# Side-chain chemistry in a minibinder against a Rhodospirillales low-complexity protein

The site on this low-complexity protein from Rhodospirillales posed a mixed chemical problem. Aromatic and aliphatic side chains lay among charged residues and exposed loop backbone, so a binder had to cover greasy surface without stranding polar groups away from water.

Target sequence: MMPIQKLDHILKGHAKWLKGDRDGVRAILDHADLSGADLRERDLRSISLREADLSQADLRGANLTDCNLSGADLRGANLDRAVLQQADISHADLRGAFLEGADLDGADIWRSNLFSAVISPAKLHRVLGCVDPKTH

Starting binder, 93 residues: MEEEIRERLFDIVADTAEDLYEKGASLEEILNELFDELEDFLEKIPDEYLEDVQDVIYEALSRVFEGYMSGQVENMIYHFIGVAIYNAKRSRR

Predicted starting complex, target first:
């Protein structure tokens, strides 16, 4: 896993970037090993996490609006209450991810693996814009 | 939906799922294989038939897993149906 001090430094630069500070640098964490990372409640808007390892990461309440998570490993990640509006999560592996409380409005989930994600079928289908499934 | 199309969809799903199940594949492995096999078929299906498609896929998979159905298995089947339709329809863009 990426050293916590390096991650914190990158995210401080990202926070400045979000405010429009001249010293800010958008975080590019593509391919980063963030497995098991504690990212709760973090402001991660517009971050790049392409093909990052976020397996088992704690993302509860994180703001991931407009982020790029394409191809990311999110297996078992906790995304409860995370905001993923307009996020690119295409090709992501979401097996076992906790998504019931996530806000996925406008998210791109094309070719992501959601088969064993923890989310009710009704909510998932509403996010997908398809017909509500019959339940038994 | 036309009976011929319905029967073909059922056969694709049931035959593929049954074959892989007998070879020891997990539900997840079966769904991943079906995801790839069904993409072109689902892309061509008119939107008015999507409810029928859902019913056919559910019926075929539930027959294969009849003795092992649980809330979790059923959720995975419905997740698959939704994602498969979503992916197929998006590829038309």
């Amino acid at each position: 896993m990426m050293p916590i001090q390096k991650l914190d430094h990158i995210l401080k630069g990202h926070a400045k970037w979000l405010k429009g500070d001249r010293d800010g640098v958008r975080a590019i964490l593509d391919h980063a090993d963030l497995s098991g990372a504690d990212l709760r409640e973090r402001d991660l808007r517009s971050i790049s996490l392409r093909e990052a390892d976020l397996s088992q990461a704690d993302l509860r309440g994180a703001n991931l609006t407009d982020c790029n998570l394409s191809g990311a490993d999110l297996r078992g990640a906790n995304l409860d209450r995370a905001v993923l509006q307009q996020a690119d999560i295409s090709h992501a592996d979401l097996r076992g991810a906790f998504l019931e409380g996530a806000d996925l409005d406008g998210a791109d989930i094309w070719r992501s693996n959601l088969f064993s994600a923890v989310i009710s079928p009704a909510k998932l289908h509403r996010v997908l814009g398809c017909v509500d499934p019959k339940t038994h | 939906m036309e009976e011929e199309i319905r029967e073909r969809l059922f056969d694709i799903v049931a035959d593929t799922a049954e074959d892989l199940y007998e070879k020891g594949a997990s539900l997840e492995e079966i769904l991943n294989e079906l995801f790839d096999e069904l993409e072109d078929f689902l892309e061509k299906i008119p939107d008015e038939y999507l409810e029928d498609v859902q019913d056919v896929i559910y019926e075929a998979l539930s027959r294969v897993f009849e003795g092992y159905m649980s809330g979790q298995v059923e959720n995975m089947i419905y997740h698959f149906i939704g994602v498969a339709i979503y992916n197929a329809k998006r590829s038309r863009r």

Binder helix 4 lay along the target loop carrying Trp110, Arg111 and Phe115 and reached the helical patch around Pro121 and Leu128. Helices 2 and 3 supplied flanking contacts. All structures and outcomes here were model predictions, untested by experiment. Each mutant was built from and compared with the reference, meaning the best design up to that point.

## Glu66Lys, Asn75Asp and Tyr78Leu

Binder loop residue Glu66 had no steady target contact. On helix 4, Asn75 and Tyr78 rested against target Pro121, while Tyr78 also met Pro133 and made a backbone hydrogen bond to His125. Together, the replacements strengthened predicted binding, and this mutant became the reference.

Asp75 and Leu78 kept those contacts, Lys66 stayed uninvolved, and binder Asp36 lost its salt bridge to target Arg111. The contacts did not explain the gain.

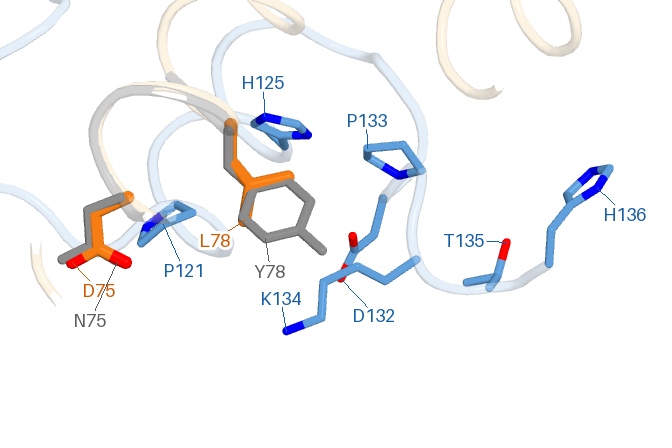
Tyr78Leu and Asn75Asp near target Pro121, His125 and Pro133, with old side chains gray, new ones orange and target residues blue. Throughout, dashed lines are the polar contacts of just the one model drawn; only those that persist from model to model count as bonds in the text.

## Asn32Asp, Tyr58Arg and Glu74Gln

Binder Asn32, on helix 2, hydrogen-bonded to target Asn113 and lay against Phe115. Tyr58 on helix 3 grazed target Lys134, with which Glu74 on helix 4 formed a salt bridge. The mutant was predicted to underperform the reference badly and was dropped.

No reliable bound structure emerged. A new charge beside the phenyl ring or the missing ion pair could have been responsible.

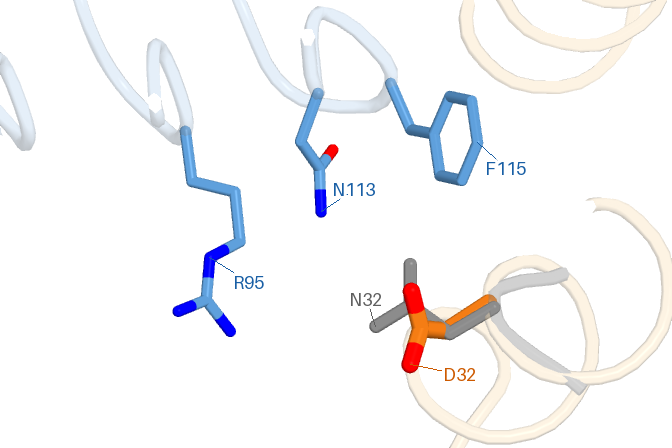
Asn32Asp, laid onto the earlier design's pose, with target Arg95, Asn113 and Phe115.

## Asn32Arg

Here only the binder asparagine beside target Asn113 and Phe115 changed. The predicted outcome against the reference was a large loss.

The complex could not be modelled with confidence. Arginine was probably too long to reproduce the amide's hydrogen bond, and nearby target Arg95 may have repelled it. Asn32 stayed.

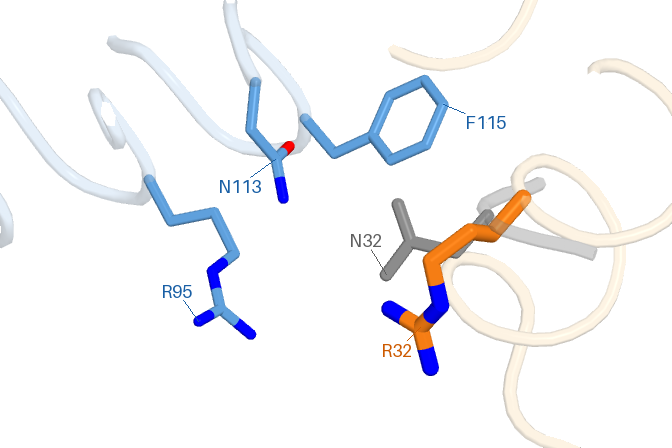
Asn32Arg with target Arg95, Asn113 and Phe115.

## Asn32His, Phe35Arg and Tyr86Asp

Besides Asn32, this mutant changed binder Phe35, which contacted target Arg111 and Phe115, and Tyr86 on helix 4. That tyrosine hydrogen-bonded to the target Ile109 backbone and nestled among Ile109, Trp110 and Leu128. Bearing these replacements, the binder was predicted to bind far less strongly, and none was kept.

Its placement was uncertain. Aspartate in a hydrophobic niche was a plausible cause, though either helix 2 change could have contributed.

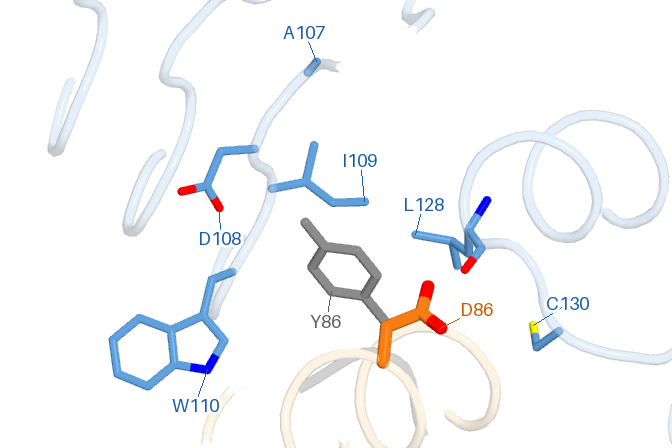
Tyr86Asp, laid onto the earlier design's pose, with target Ile109, Trp110 and Leu128.

## Gln54Ala, His79Gln and Gly82Ser

Binder Gln54 hydrogen-bonded to the target Val131 backbone, and Gly82 skimmed target His125, Leu128 and Cys130. His79, on helix 4, bonded to the target backbone at Leu114, Phe115 and Ile119 while also touching Pro121 and Leu124. The mutant's computed affinity trailed far behind that of the reference, which stood.

No dependable pose was found. Glutamine likely could not match histidine's combination of ring packing and hydrogen bonding, but that replacement was not isolated.

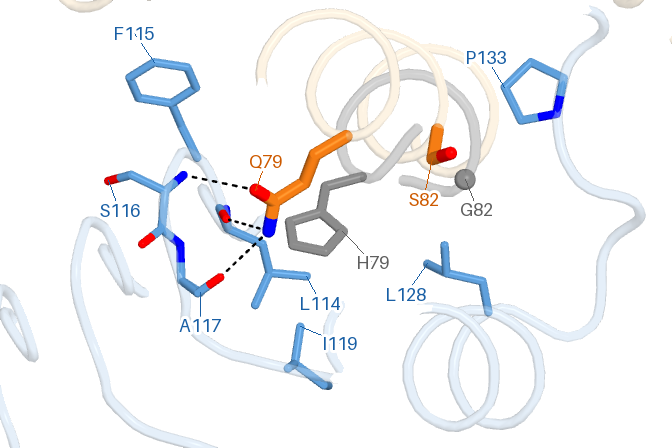
His79Gln and Gly82Ser with target Leu114, Phe115, Ile119 and Leu128.

## Met76Glu

Met76, early in binder helix 4, lay against target Phe115 and Ser116. Introducing glutamate greatly improved the predicted affinity, and the mutant became the reference.

Glu76 still touched Phe115 and added a hydrogen bond to the Ser116 backbone. Its methylenes probably preserved packing while its carboxylate satisfied an exposed backbone donor. Helix 2 contacts shifted too: binder Leu27 and Glu28 met Phe115, while Phe35 left that ring and Asn32 lost its bond to target Asn113.

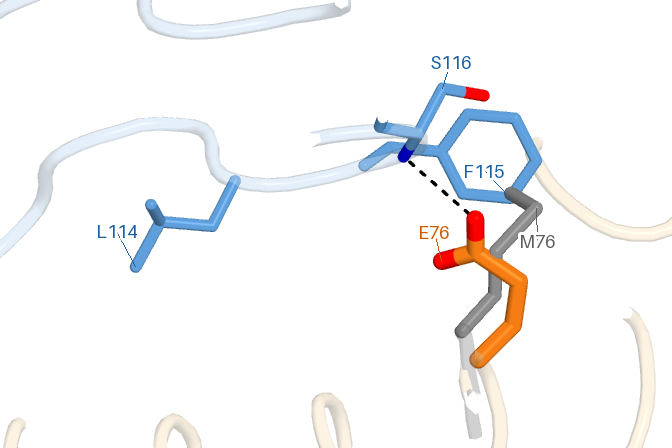
Met76Glu with target Leu114, Phe115 and Ser116.

## Asp55Thr, Glu76Phe and Val83Ile

Binder Asp55 brushed target Pro133 and His136, Glu76 held the Ser116 backbone, and Val83 lightly touched target Ser112, Leu114, Leu124 and Leu128. The replacements sharply weakened predicted binding and were discarded.

The bound arrangement was unresolved. A phenylalanine side chain could not supply Glu76's hydrogen bond, a likely cost regardless of the other changes.

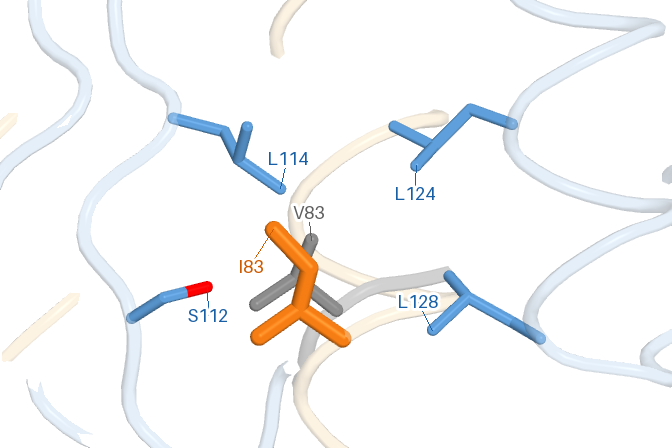
Val83Ile with target Ser112, Leu114, Leu124 and Leu128.

## Glu28Lys, Asp55Lys and Val83Ile

Binder Glu28, on helix 2, paired with target Arg95 and contacted Phe115, whereas Asp55 and Val83 made only glancing contacts. In the prediction, this mutant fell far short of the reference and was set aside.

It had no trustworthy pose. Reversing the charge opposite Arg95 probably hurt, although both mutants with Ile83 and an altered Asp55 fared poorly, so those changes also remained suspect.

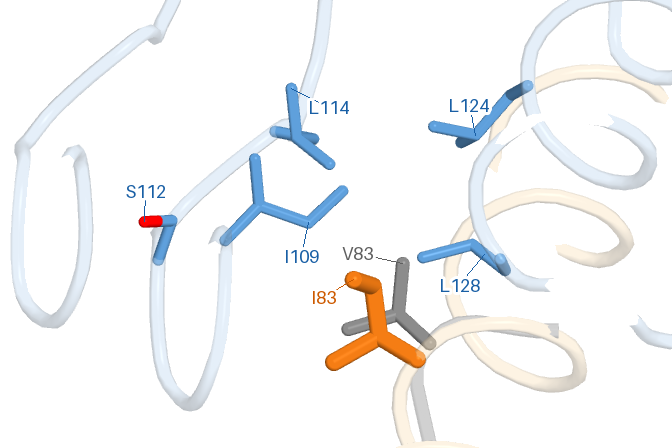
Val83Ile with target Ile109, Leu114, Leu124 and Leu128.

## Glu39Trp

Glu39 on binder helix 2 formed a salt bridge with target Arg111. Relative to the reference, the computed result for tryptophan was a loss, so glutamate stayed.

Trp39 only grazed target Trp110 and Arg111. An indole can stack on arginine, but such light contact apparently did not repay the lost ion pair.

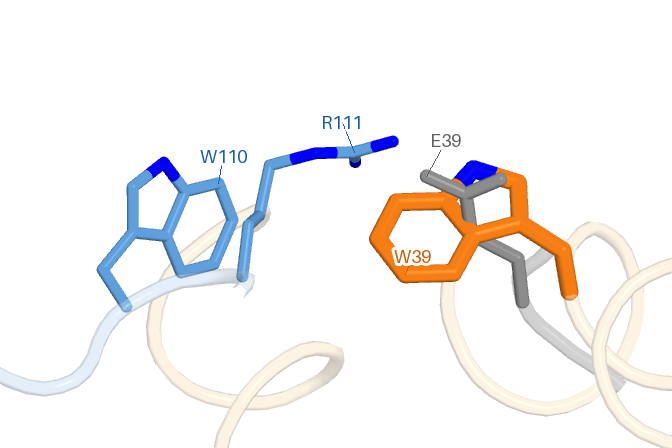
Glu39Trp with target Trp110 and Arg111.

## Glu28Val, Tyr58Phe and Asn87Tyr

Binder Glu28 paired with target Arg95, and Tyr58 skimmed Pro133 and Lys134. Asn87 on helix 4 fitted against target Trp110 and Arg111, making hydrogen bonds that involved backbone atoms. With these replacements, the binder was expected to bind much more weakly, and the reference stood.

No convincing complex emerged. Tyrosine may have been too bulky for Asn87's close polar fit, with the lost Glu28 charge as another possible cause.

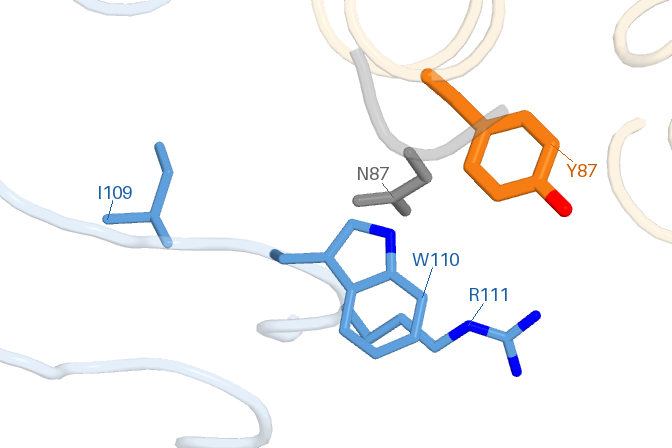
Asn87Tyr, laid onto the earlier design's pose, with target Ile109, Trp110 and Arg111.

## Arg90Trp

Arg90, near the end of binder helix 4, lay against target Trp110. The modelled affinity with tryptophan was far below that of the reference, so arginine was retained.

New contacts could not be assigned reliably. Arginine probably suited this spot because it could lie along the indole while offering positive charge to target Asp108, its salt-bridge partner in the starting design.

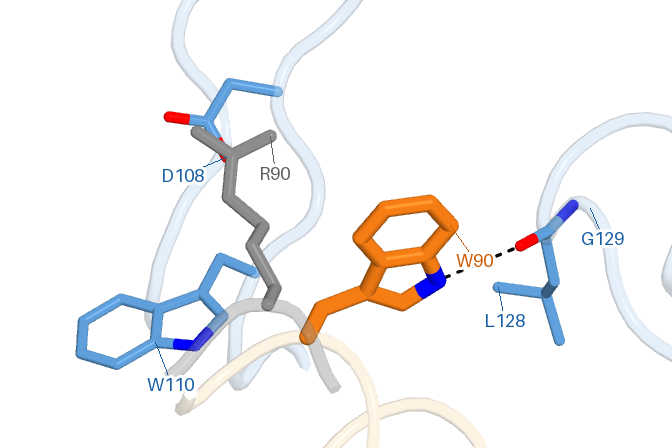
Arg90Trp with target Asp108, Trp110 and Leu128.

## Ser91Ala

Binder Ser91 made only slight contact with target Trp110. With alanine introduced, predicted affinity was roughly conserved, and the reference kept serine.

Ala91 sat more fully against the indole without evident benefit, suggesting that either small side chain sufficed.

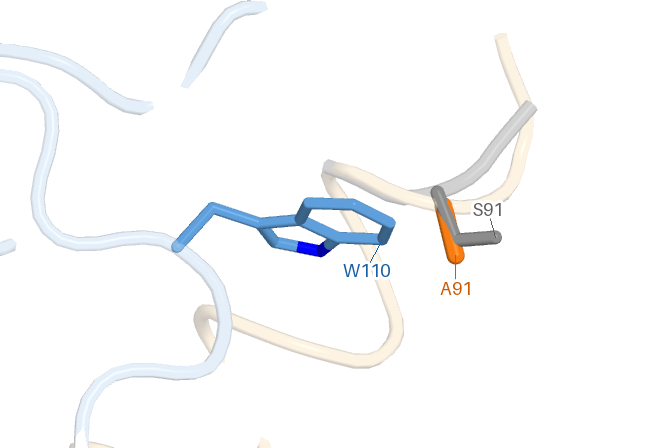
Ser91Ala with target Trp110.

## Glu39Val, Glu51Asp and Glu76Asp

Binder Glu39 paired with target Arg111, Glu51 on helix 3 touched Val131, and Glu76 engaged Phe115 and Ser116. The replacements weakened predicted binding and were not carried forward.

Both aspartates preserved their predecessors' contacts, but Val39 merely brushed Arg111. Binder Asp36 picked up a salt bridge to that arginine, while Asn87 lost its backbone hydrogen bond to target Trp110. Removing Glu39 was a plausible cause, consistent with Glu39Trp.

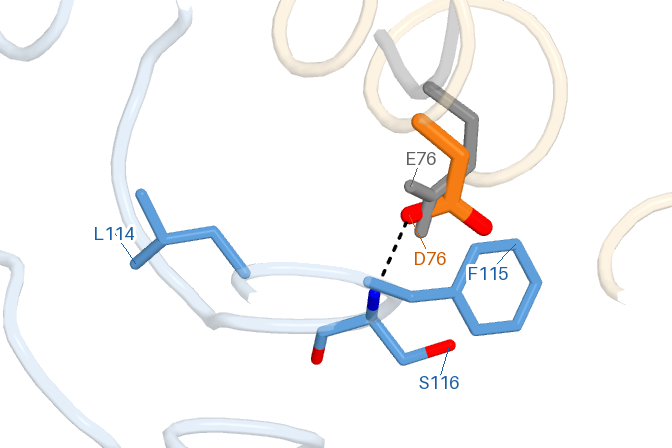
Glu76Asp with target Leu114, Phe115 and Ser116.

## Glu74Tyr, Tyr86His and Ser91Ala

Binder Glu74 formed an ion pair with target Lys134, Tyr86 bonded to the Ile109 backbone, and Ser91 bordered Trp110. The mutant was predicted to perform far worse than the reference and was rejected.

Its binding geometry was uncertain. Since Ser91Ala alone had been neutral, suspicion fell on the lost salt bridge and histidine's shorter reach.

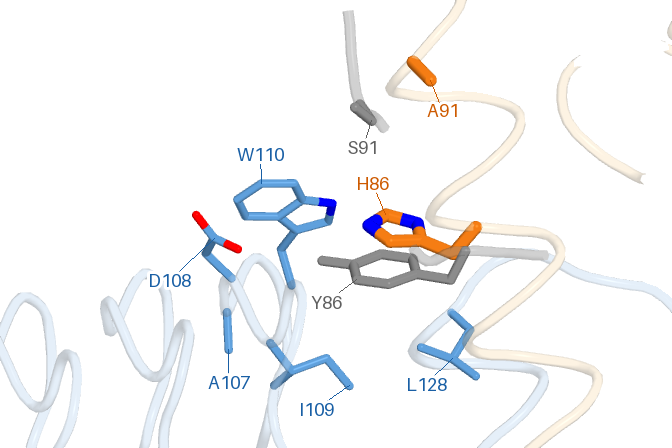
Tyr86His and Ser91Ala, laid onto the earlier design's pose, with target Ile109, Trp110 and Leu128.

## Glu28Lys, Asp75Pro and Tyr86Leu

Binder Glu28 paired with target Arg95, Asp75 rested on Pro121, and Tyr86 occupied the niche beside Ile109. The predicted outcome was a heavy loss, leaving the reference in place.

No pose was well supported. Charge repulsion, proline's backbone constraints and the missing tyrosine hydroxyl were all credible causes.

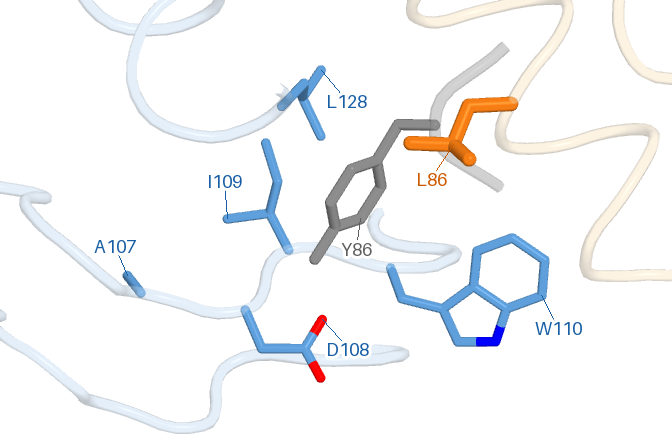
Tyr86Leu with target Ile109, Trp110 and Leu128.

## Glu28Thr, Tyr86Met and Ser91Ile

These replacements altered the binder's partners for target Arg95, Ile109 and Trp110. Carrying them, the binder was computed to bind far less tightly, and they were dropped.

The mutant could not be placed confidently. Methionine offered hydrophobic surface without tyrosine's hydrogen bond, which may have mattered, as may the lost Glu28 charge or added bulk at position 91.

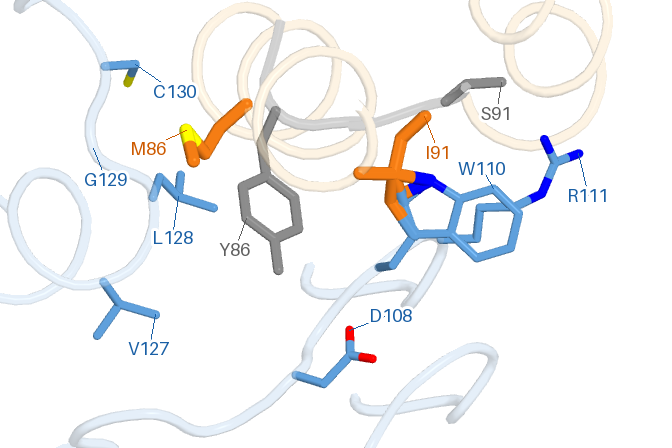
Tyr86Met and Ser91Ile with target Trp110, Arg111 and Leu128.

## Glu51Pro, Tyr58Phe and Glu76Asn

Binder Glu51 contacted target Val131, Tyr58 grazed Pro133 and Lys134, and Glu76 engaged Phe115 and Ser116. The mutant's predicted affinity about equalled that of the reference, which was retained.

Pro51 only brushed Val131 and Phe58 had no steady contact, but Asn76 preserved both the Phe115 packing and the Ser116 backbone bond. This suggested that hydrogen bonding mattered more than negative charge at position 76.

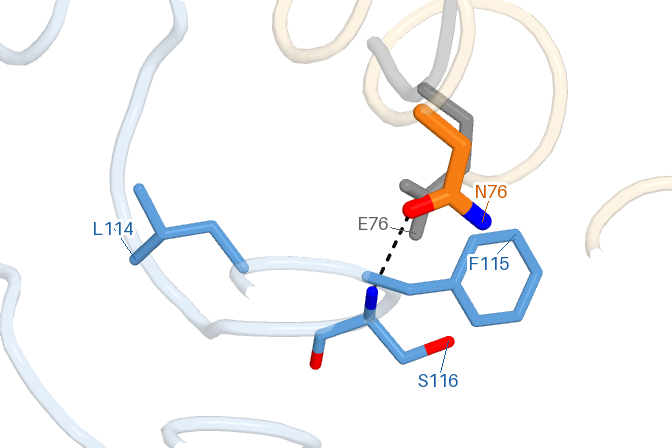
Glu76Asn with target Leu114, Phe115 and Ser116.

## Arg63Glu, Gly82Tyr and Val83Met

Binder Arg63 on helix 3 had no steady target contact. Gly82 and Val83, midway along helix 4, scarcely reached the target surface around Leu114, His125 and Leu128. Introduced together, the replacements improved predicted affinity, and this mutant became the reference.

Tyr82 settled against target Pro121 and His125, and Met83 against Leu114 and Leu128, while Glu63 remained uninvolved. Binder Leu78 gave up its contacts with target His125 and Pro133. Filling loosely packed space probably outweighed those losses, though neither larger residue was tested alone.

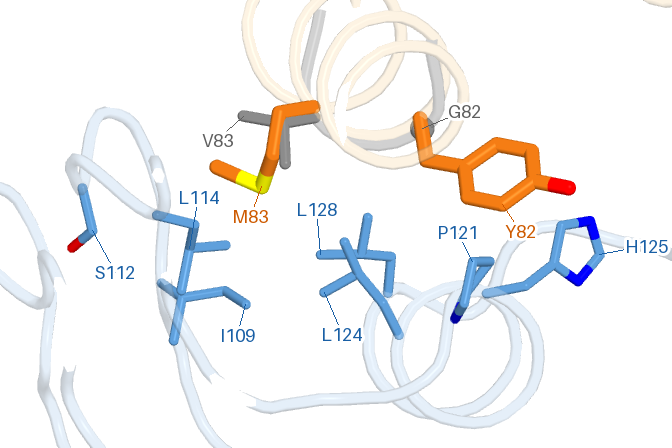
Val83Met and Gly82Tyr with target Leu114, Pro121, His125 and Leu128.

## What the predictions favored

The best design overall carried Arg63Glu, Glu66Lys, Asn75Asp, Met76Glu, Tyr78Leu, Gly82Tyr and Val83Met. It had a confidently modelled interface and was predicted to bind far better than the start.

Final sequence: MEEEIRERLFDIVADTAEDLYEKGASLEEILNELFDELEDFLEKIPDEYLEDVQDVIYEALSEVFKGYMSGQVEDEILHFIYMAIYNAKRSRR

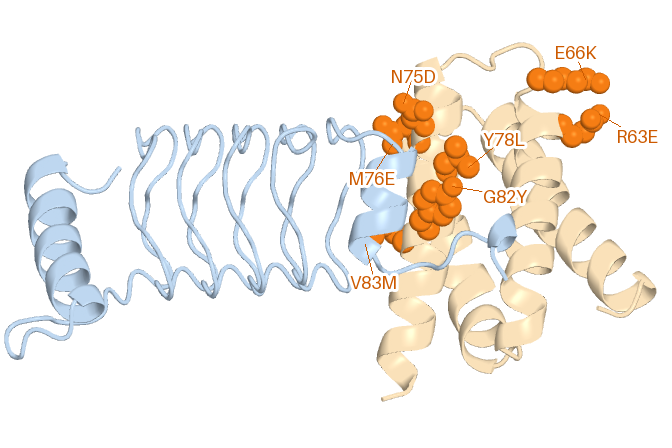
The whole final complex, with the target pale blue, the binder pale orange and side chains that differ from the start as orange spheres.

The predictions favored a binder helix 4 that combined packing with hydrogen bonds to the target backbone. The clearest evidence came from position 76, where glutamate reached target Ser116 while touching Phe115, and asparagine appeared to serve similarly. Binder His79, Tyr86 and Asn87 followed the same pattern at target Ile119, Ile109 and Arg111. Every mutant that replaced one of them fared much worse, although always with other changes present.

Around that core, the favored binder had tyrosine at 82 and flexible methionine at 83 against the target's helical patch, Arg90 beside target Trp110 and Asp108, and a small residue at 91. On helix 2, acidic side chains at 28 and 39 complemented target Arg95 and Arg111.

The predictions argued against removing those acids, putting arginine at binder position 32, or trading a well-placed polar side chain for hydrophobic bulk. Added size appeared useful where the old residues had scarcely reached the target's hydrophobic patch and had no hydrogen bond or salt bridge to lose.